Mutations in a minibinder designed against PhlD

The starting design was a helical minibinder of 76 residues, modelled lying across several helices and loops of PhlD from Streptomyces. All structures and binding outcomes here were computed, and none was measured.

Target sequence: MAYAYVTRPSIVVPEHEIPTSDIVSDILRSLPPDPELPSPAAIKRWARNLKIDTRRFVTPLEFVAKTGTVTERNNYALPAMYHMATTAAHDALKAAGLDHTEVDCVITSHSTTPATPGLDVYLVNELELRPDVLRMPATQLGCVGGAHALAWAARLVDAMPGLRVLVVIGEALSTVYRREKNTSDGIIYRMLFGDGAGACIVSSDALGNTCLGIRGSWQQVVPNTMDSYKLDVEPTGLHFTSKKWAPNGINHLMGPLWEWLREADPAWTPEVVVAHPGGPPILEDAAKGLGCSPELLKHSWESLRTRGNMGGVAVLDILARTAAAAPRHGSRTLLLGVGPGLTGAAVEGLWHSPAADEAAPGPLS

Starting binder: MDIKEAFSDDLDDIMKRLLTLSPKEDEEAVVKALREIERKFGEEATDQAIRYLLIMDKDDDDDMDEFFERFKRLLR

Folding the sequences together gives this model.
Amino acid sequence: MAYAYVTRPSIVVPEHEIPTSDIVSDILRSLPPDPELPSPAAIKRWARNLKIDTRRFVTPLEFVAKTGTVTERNNYALPAMYHMATTAAHDALKAAGLDHTEVDCVITSHSTTPATPGLDVYLVNELELRPDVLRMPATQLGCVGGAHALAWAARLVDAMPGLRVLVVIGEALSTVYRREKNTSDGIIYRMLFGDGAGACIVSSDALGNTCLGIRGSWQQVVPNTMDSYKLDVEPTGLHFTSKKWAPNGINHLMGPLWEWLREADPAWTPEVVVAHPGGPPILEDAAKGLGCSPELLKHSWESLRTRGNMGGVAVLDILARTAAAAPRHGSRTLLLGVGPGLTGAAVEGLWHSPAADEAAPGPLS
Amino acid sequence: MDIKEAFSDDLDDIMKRLLTLSPKEDEEAVVKALREIERKFGEEATDQAIRYLLIMDKDDDDDMDEFFERFKRLLR
């Protein structure tokens, strides 16, 4: 039986559309003539094979490409990300028909732009939330942040029925665009990320725009993999790196994931999938590990193609795209996130159509 | 393959080199690197390395099964 209901997420992307071709041109213009660096041919192959046509940045490309310090990056990106996140949160409340005083808990996550006080406090002020709302800011989760926030929200709602949780995920991952980083990591991560924000409401009762009734949540840390993905602070910005084998790490999550998914129902199979679009290797291995038709990952691929990897926002974007395609009410649904740690987080439940039954949770089980 | 081997600097270095090579134009070097993976980490790791090349470094979008089978034949 579903115990936590998630509204269709509201998504905000910034105004600057950055085609992959523009990024490739910027890389090739600035690449030193060094035979030890990746060739233009290799860079073009990676760009084509990343399957990302475009994404959105909070600044024009030339601005971030020329920015020289971590301080400058934080100074411009923080207010832009806060604006997107506030707009997404406002839109989520409006879409759910909730007044700002009806929020009981706010969960925030973002991978970049550290600050104290943070986005959670900012939202209390900008949205005029009650001063006593519970706050769970989570700024060290990386790309798993969206899935993990939903898993936390579901557990809170299970423990304290009647809570209404506002989940707000923001990302300014364009700030890892480092023109001086010309290894394969530096080049690929200039072409991978996009910026955005998303928000949704999680509650014990379905709301009018509910899209998913959660039946369970799951998280995992894969032991001894801390150096698989890293986001390091440097004087010139944040630097995202990975081992080339890091995408294979999703395969180490699949055993525990399937054990959890089939604990109550040994015949469980997914009918709807939202998978973090970390890149093509992650999506390919997710499809293989889940044993599912490529059709089930089409919205995950479309989010990647048009918005890049938006970190923790991506699973909310894909959930919203999935809702627009109107899956059958009661479809078995898995939302799966992966991030540095290596970590995984998931929620499982039944798809909820706005035109279905009344908001009671019972008919979905 | 155990997790420490999977995330070792040794495997990472081979994979980084492999990604820079054109599977079409640098076939001999690709096969040499894949054989190094097979010798050190085994056949399963080699299959996954070929899949990684297929996903990230392939020269065109066609014949994904042919790509995999080609390199399996070259390694035999």

The binder gathered M1, L11, M15, Q48 and A49 around the target's W245, while F7 and the acidic D9 and D12 lay along the target's K243 and K244. Its fourth helix set Y52, I55 and M56 against the target's P281. Nearby, binder L19 and D57 met a target helix carrying R45 and W46. Each variant was made from, and compared with, the best design up to that point, called the parent sequence.

1. The variant carrying K16->W and D61->Y was predicted to be a far weaker binder than the parent sequence. K16, in the second helix, had rested against the target's K244, while D61, in a loop, had no lasting contact. The variant could not be placed reliably on the target, so its contacts offered no explanation.

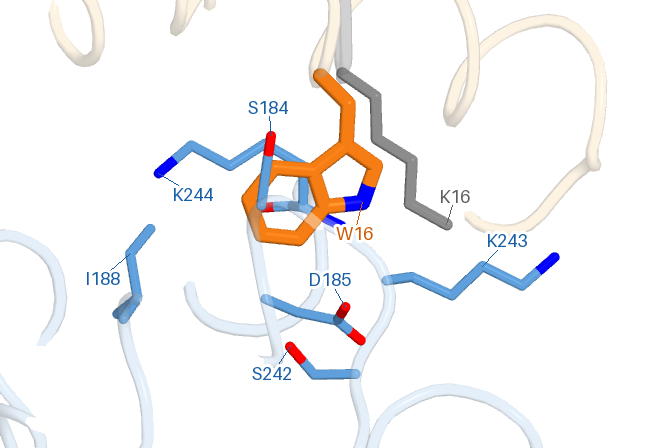
K16->W near target S184, D185, K243 and K244, with the old side chain gray, the new one orange and target residues blue. In every panel, a dashed line is a polar contact in that particular model; the discussion ignores those that don't recur across predictions.

2. With F7->V and A49->S, the modelled grip neither tightened nor loosened appreciably. Valine lost the phenylalanine's side-chain contacts with target T225, K243 and A246, but kept S228 and the backbone hydrogen bond to K243. Serine let go of the target's W245. New contacts may have compensated: binder I3 reached target V222 and T225, and K16 paired with target D185. The parent sequence stayed.

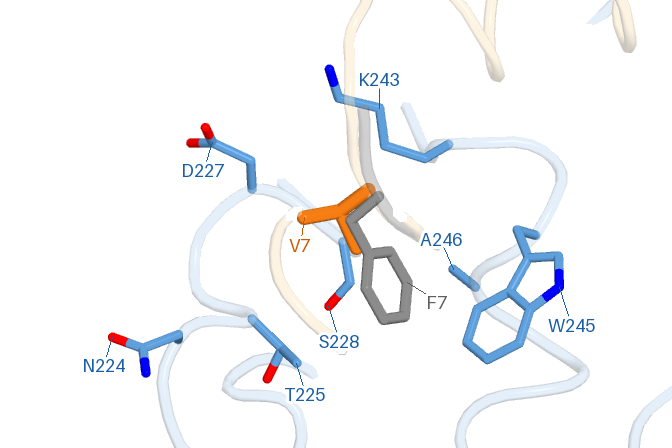
F7->V among target T225, S228, K243 and A246.

3. Relative to the parent sequence, D59->W greatly weakened the predicted association. D59, in the loop after the fourth helix, had only grazed the target's R45 and R48, and the variant had no dependable docked position. An acid near those arginines may have been useful even without close pairing, or the loop may not have accommodated an indole.

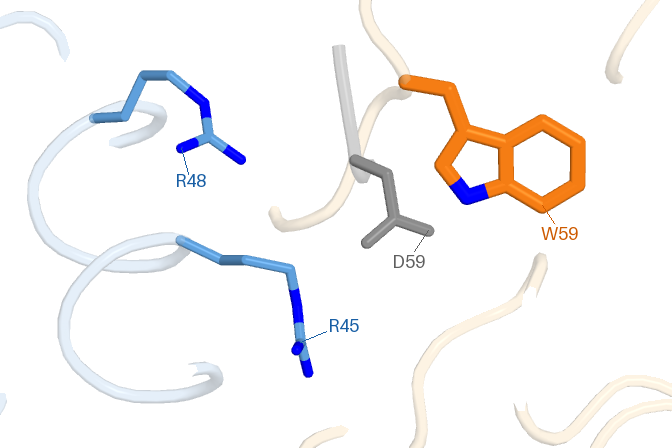
D59->W beside target R45 and R48.

4. Under A49->L and D57->E, predicted binding was severely impaired. A49 had touched the target's W245, and D57 had formed a salt bridge with target R45 and hydrogen bonds to R45 and W46. No credible complex emerged. Both side chains grew, so crowding was plausible at either site.

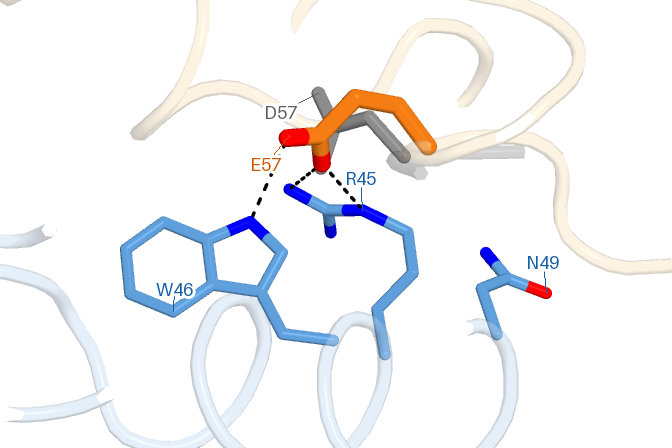
D57->E beside target R45, W46 and N49.

5. The binder bearing I3->K and Y52->N was expected to stick far worse than the parent sequence. I3, in the first helix, had lain against target N224 and H252, and Y52 against P281. Both mutations made a largely nonpolar contact more polar, but with the variant's placement uncertain, neither could be singled out.

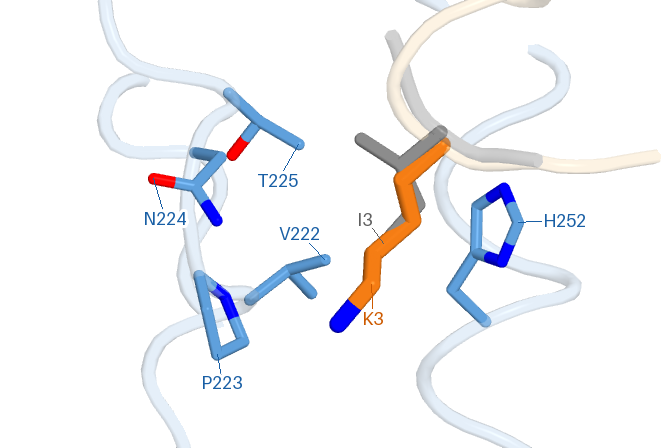
I3->K near target V222, N224, T225 and H252.

6. The D12->S, L21->M variant came out as a weaker binder in the prediction. Serine still touched target K243 and hydrogen-bonded to the K244 backbone, and methionine kept the backbone bond to target R45. Elsewhere, binder F7 lost its packing against K243, and D9 came close to the like-charged target D227. Those shifts may have mattered more than the mutated residues' own contacts.

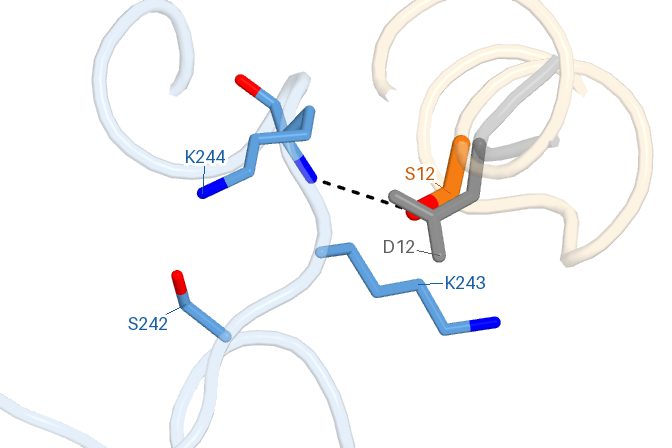
D12->S beside target S242, K243 and K244.

7. With L19->A and I55->V, the computed grip loosened sharply. L19, in the second helix, had contacted target W46 and K244 and made a backbone hydrogen bond to W46, whereas alanine only brushed them. Valine still met target P280 and P281 but fell short of E284, and binder R51 lost its salt bridge to target D285. Trimming both side chains probably left the interface underfilled.

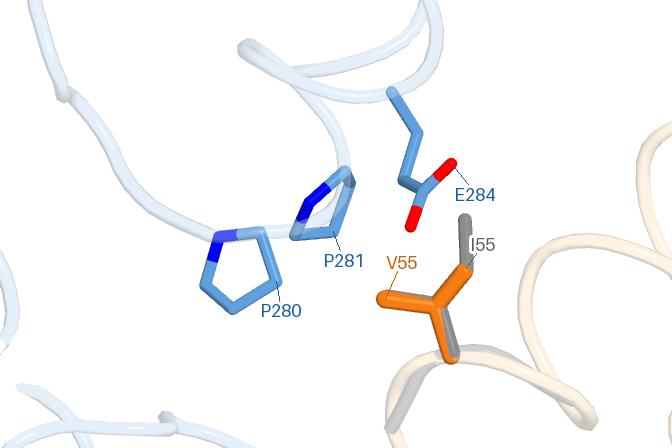
I55->V against target P280, P281 and E284.

8. M64->R strengthened the predicted association relative to the parent sequence. The methionine, in the fifth helix, had made no persistent contact, while the long, positively charged arginine formed a salt bridge with the target's E284. Binder I3 also gained target V222, but the new ion pair was the more direct explanation. This variant became the parent sequence.

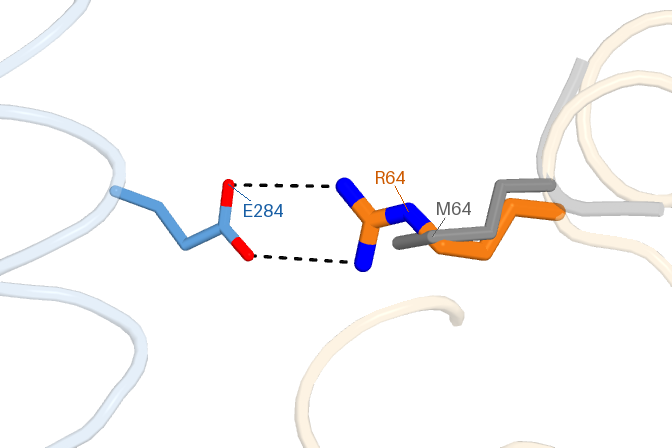
M64->R and target E284.

9. Binding under A49->L and D60->E was predicted to be greatly impaired. Leucine made only marginal contact with target W245, despite being larger than alanine. In the binder's loop, glutamate still touched target R48 but lost the aspartate's salt bridge, and I3 left target V222. Both variants containing A49->L had fared very poorly, which cast suspicion on it, though it was never tested alone.

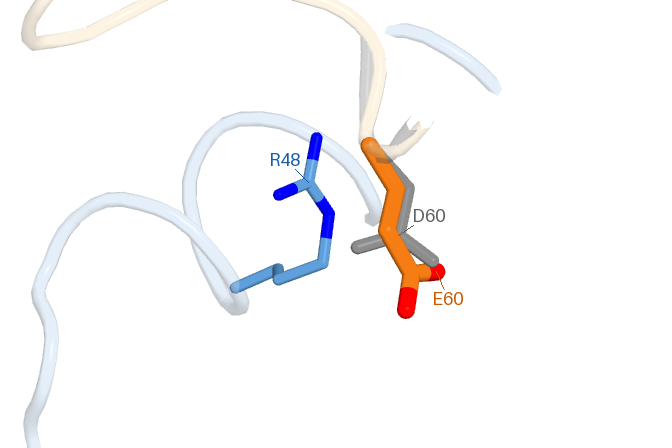
D60->E beside target R48.

10. The binder bearing S22->D and M56->L was modelled as sticking worse than the parent sequence. Aspartate turned a glancing contact with target R45 into a salt bridge. Leucine kept target P281 and the backbone bond to N49, but lost the methionine's reach to L50. Binder L19 lost packing with target W46 and I3 with V222, while T20 gained W46, and A45 and Y52 gained W245. The losses apparently outweighed the gains, new salt bridge included.

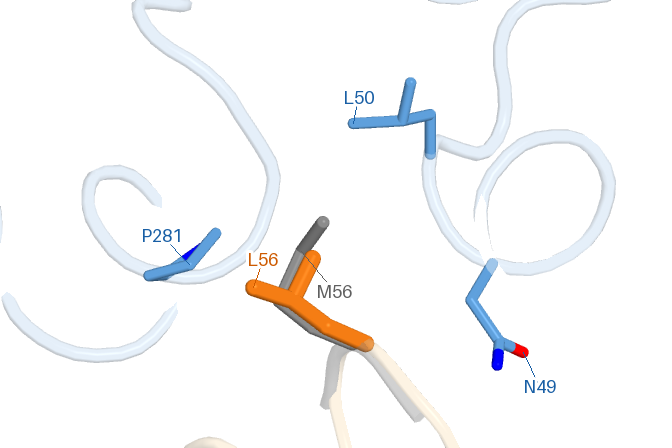
M56->L among target N49, L50 and P281.

11. As a variant of the parent sequence, R64->L was a weaker predicted binder. Leucine gave up the salt bridge to target E284 and found no steady partner. Binder A6 picked up target W245, and I3 lost V222. With methionine and leucine both inferior to arginine, charge pairing looked like the useful feature here.

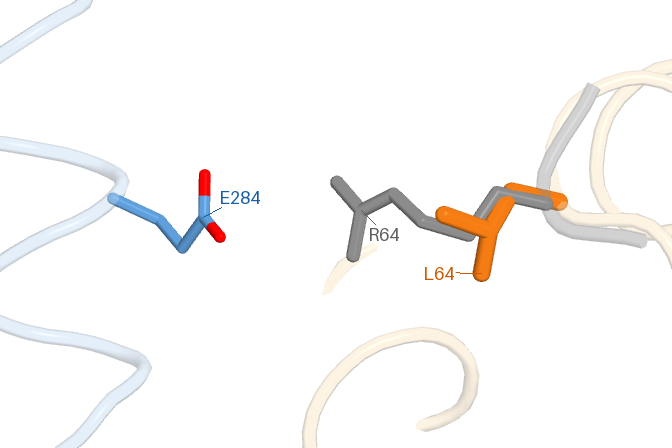
R64->L and target E284.

12. With D12->N, the predicted grip was essentially unchanged. Asparagine, similar in shape but neutral, kept both the contact with target K243 and the hydrogen bond to the K244 backbone. The negative charge therefore seemed dispensable in this background, despite the neighbouring lysines. The parent sequence retained D12.

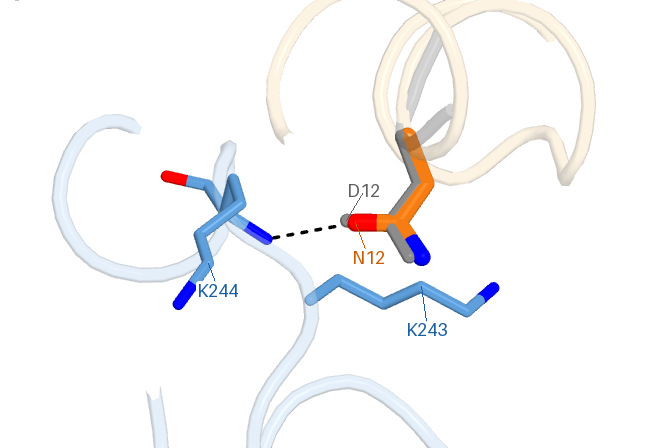
D12->N beside target K243 and K244.

13. Relative to the parent sequence, I55->L weakened the computed association. Leucine held target P281 and E284 but lost P280, although binder A6 gained W245. Valine had earlier lost the opposite edge, E284, which suggested that isoleucine's particular length and branching let it cover the whole patch.

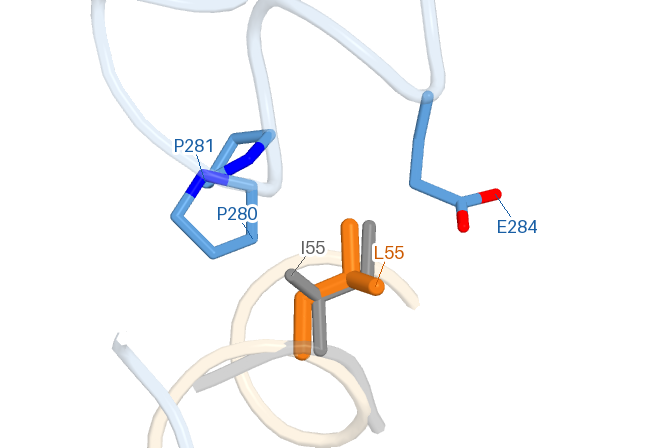
I55->L against target P280, P281 and E284.

14. Under K16->E and T20->V, predicted binding improved. Where lysine had lain against the like-charged target K244, glutamate formed a salt bridge with it and hydrogen-bonded to the side chain and backbone of S184. Threonine had only skimmed the target, while nonpolar valine settled against P38 and W46. Binder F7 also gained target W245 and D12 paired with K244, though I3 lost V222. Either mutation could have helped, and both entered the parent sequence.

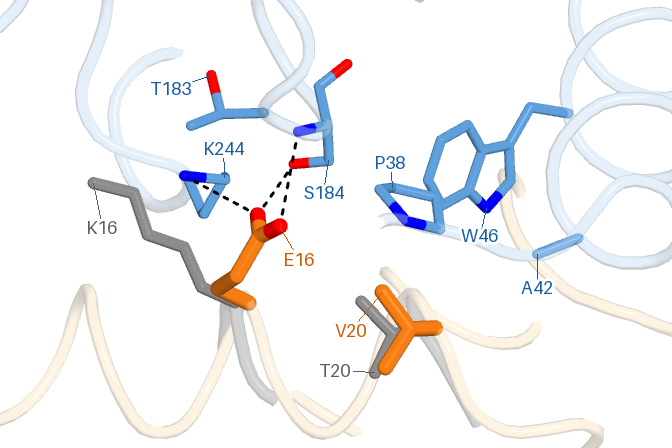
K16->E and T20->V near target P38, W46, S184 and K244.

15. The binder bearing Y52->N and D57->N was predicted to stick better than the parent sequence. N52 exchanged tyrosine's contact with target P281 for a hydrogen bond to N248. N57 gave up the salt bridge to target R45 but hydrogen-bonded to both R45 and W46. Binder V20 gained a backbone bond to R45, and M56 shifted from target P281 to W46. The salt bridges from binder D12 to K244 and R51 to D285 disappeared, so a better local fit may have outweighed lost charge pairs. Y52->N had fared very poorly alongside I3->K, pointing to that lysine or the earlier background as the difficulty. Both mutations were kept.

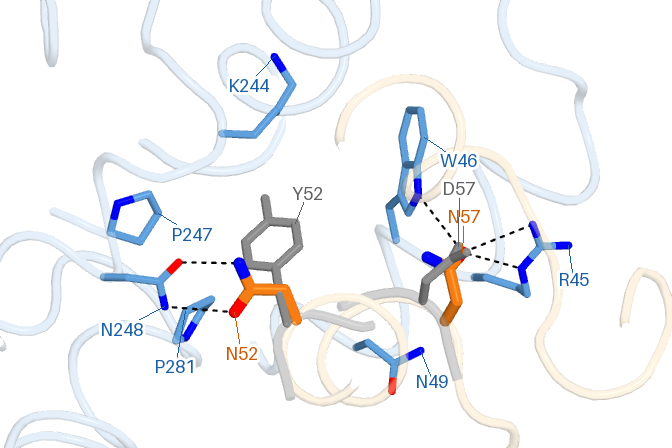
D57->N and Y52->N near target R45, W46, N248 and P281.

That variant was the best design overall, carrying K16->E, T20->V, Y52->N, D57->N and M64->R. Its interface was modelled with confidence, and its predicted binding was far better than that of the start.

Final binder: MDIKEAFSDDLDDIMERLLVLSPKEDEEAVVKALREIERKFGEEATDQAIRNLLIMNKDDDDDRDEFFERFKRLLR

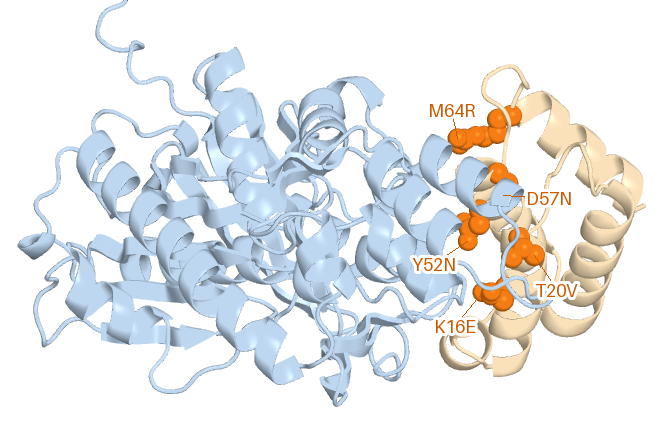
The final complex, with the target pale blue, the binder pale orange and side chains that differ from the start as orange spheres.

The predictions favored a binder that surrounded the target's W245 with nonpolar side chains, here M1, A6, F7, L11 and M15, although only F7 among these was varied. Target W46 was well served by binder L19, V20 and M56, and the P280, P281 and E284 patch by isoleucine at 55. Around this packing, the favored design placed arginine at 64 opposite target E284, glutamate at 16 between K244 and S184, and aspartates at 59 and 60 beside R48. Neutral hydrogen bonding sufficed at binder 12, 52 and 57. The strongest evidence concerned binder positions 12, 55, 59 and 64, which were mutated singly.

The predictions argued against tryptophan at binder 59 and leucine at 55 or 64. Less certainly, because the mutations came in pairs, they argued against bulk at 16 or 49, lysine at 3, shortening L19 or I55, replacing M56 with leucine, and lengthening the acids at 57 and 60. Salt bridges appeared most useful where the surrounding packing stayed intact.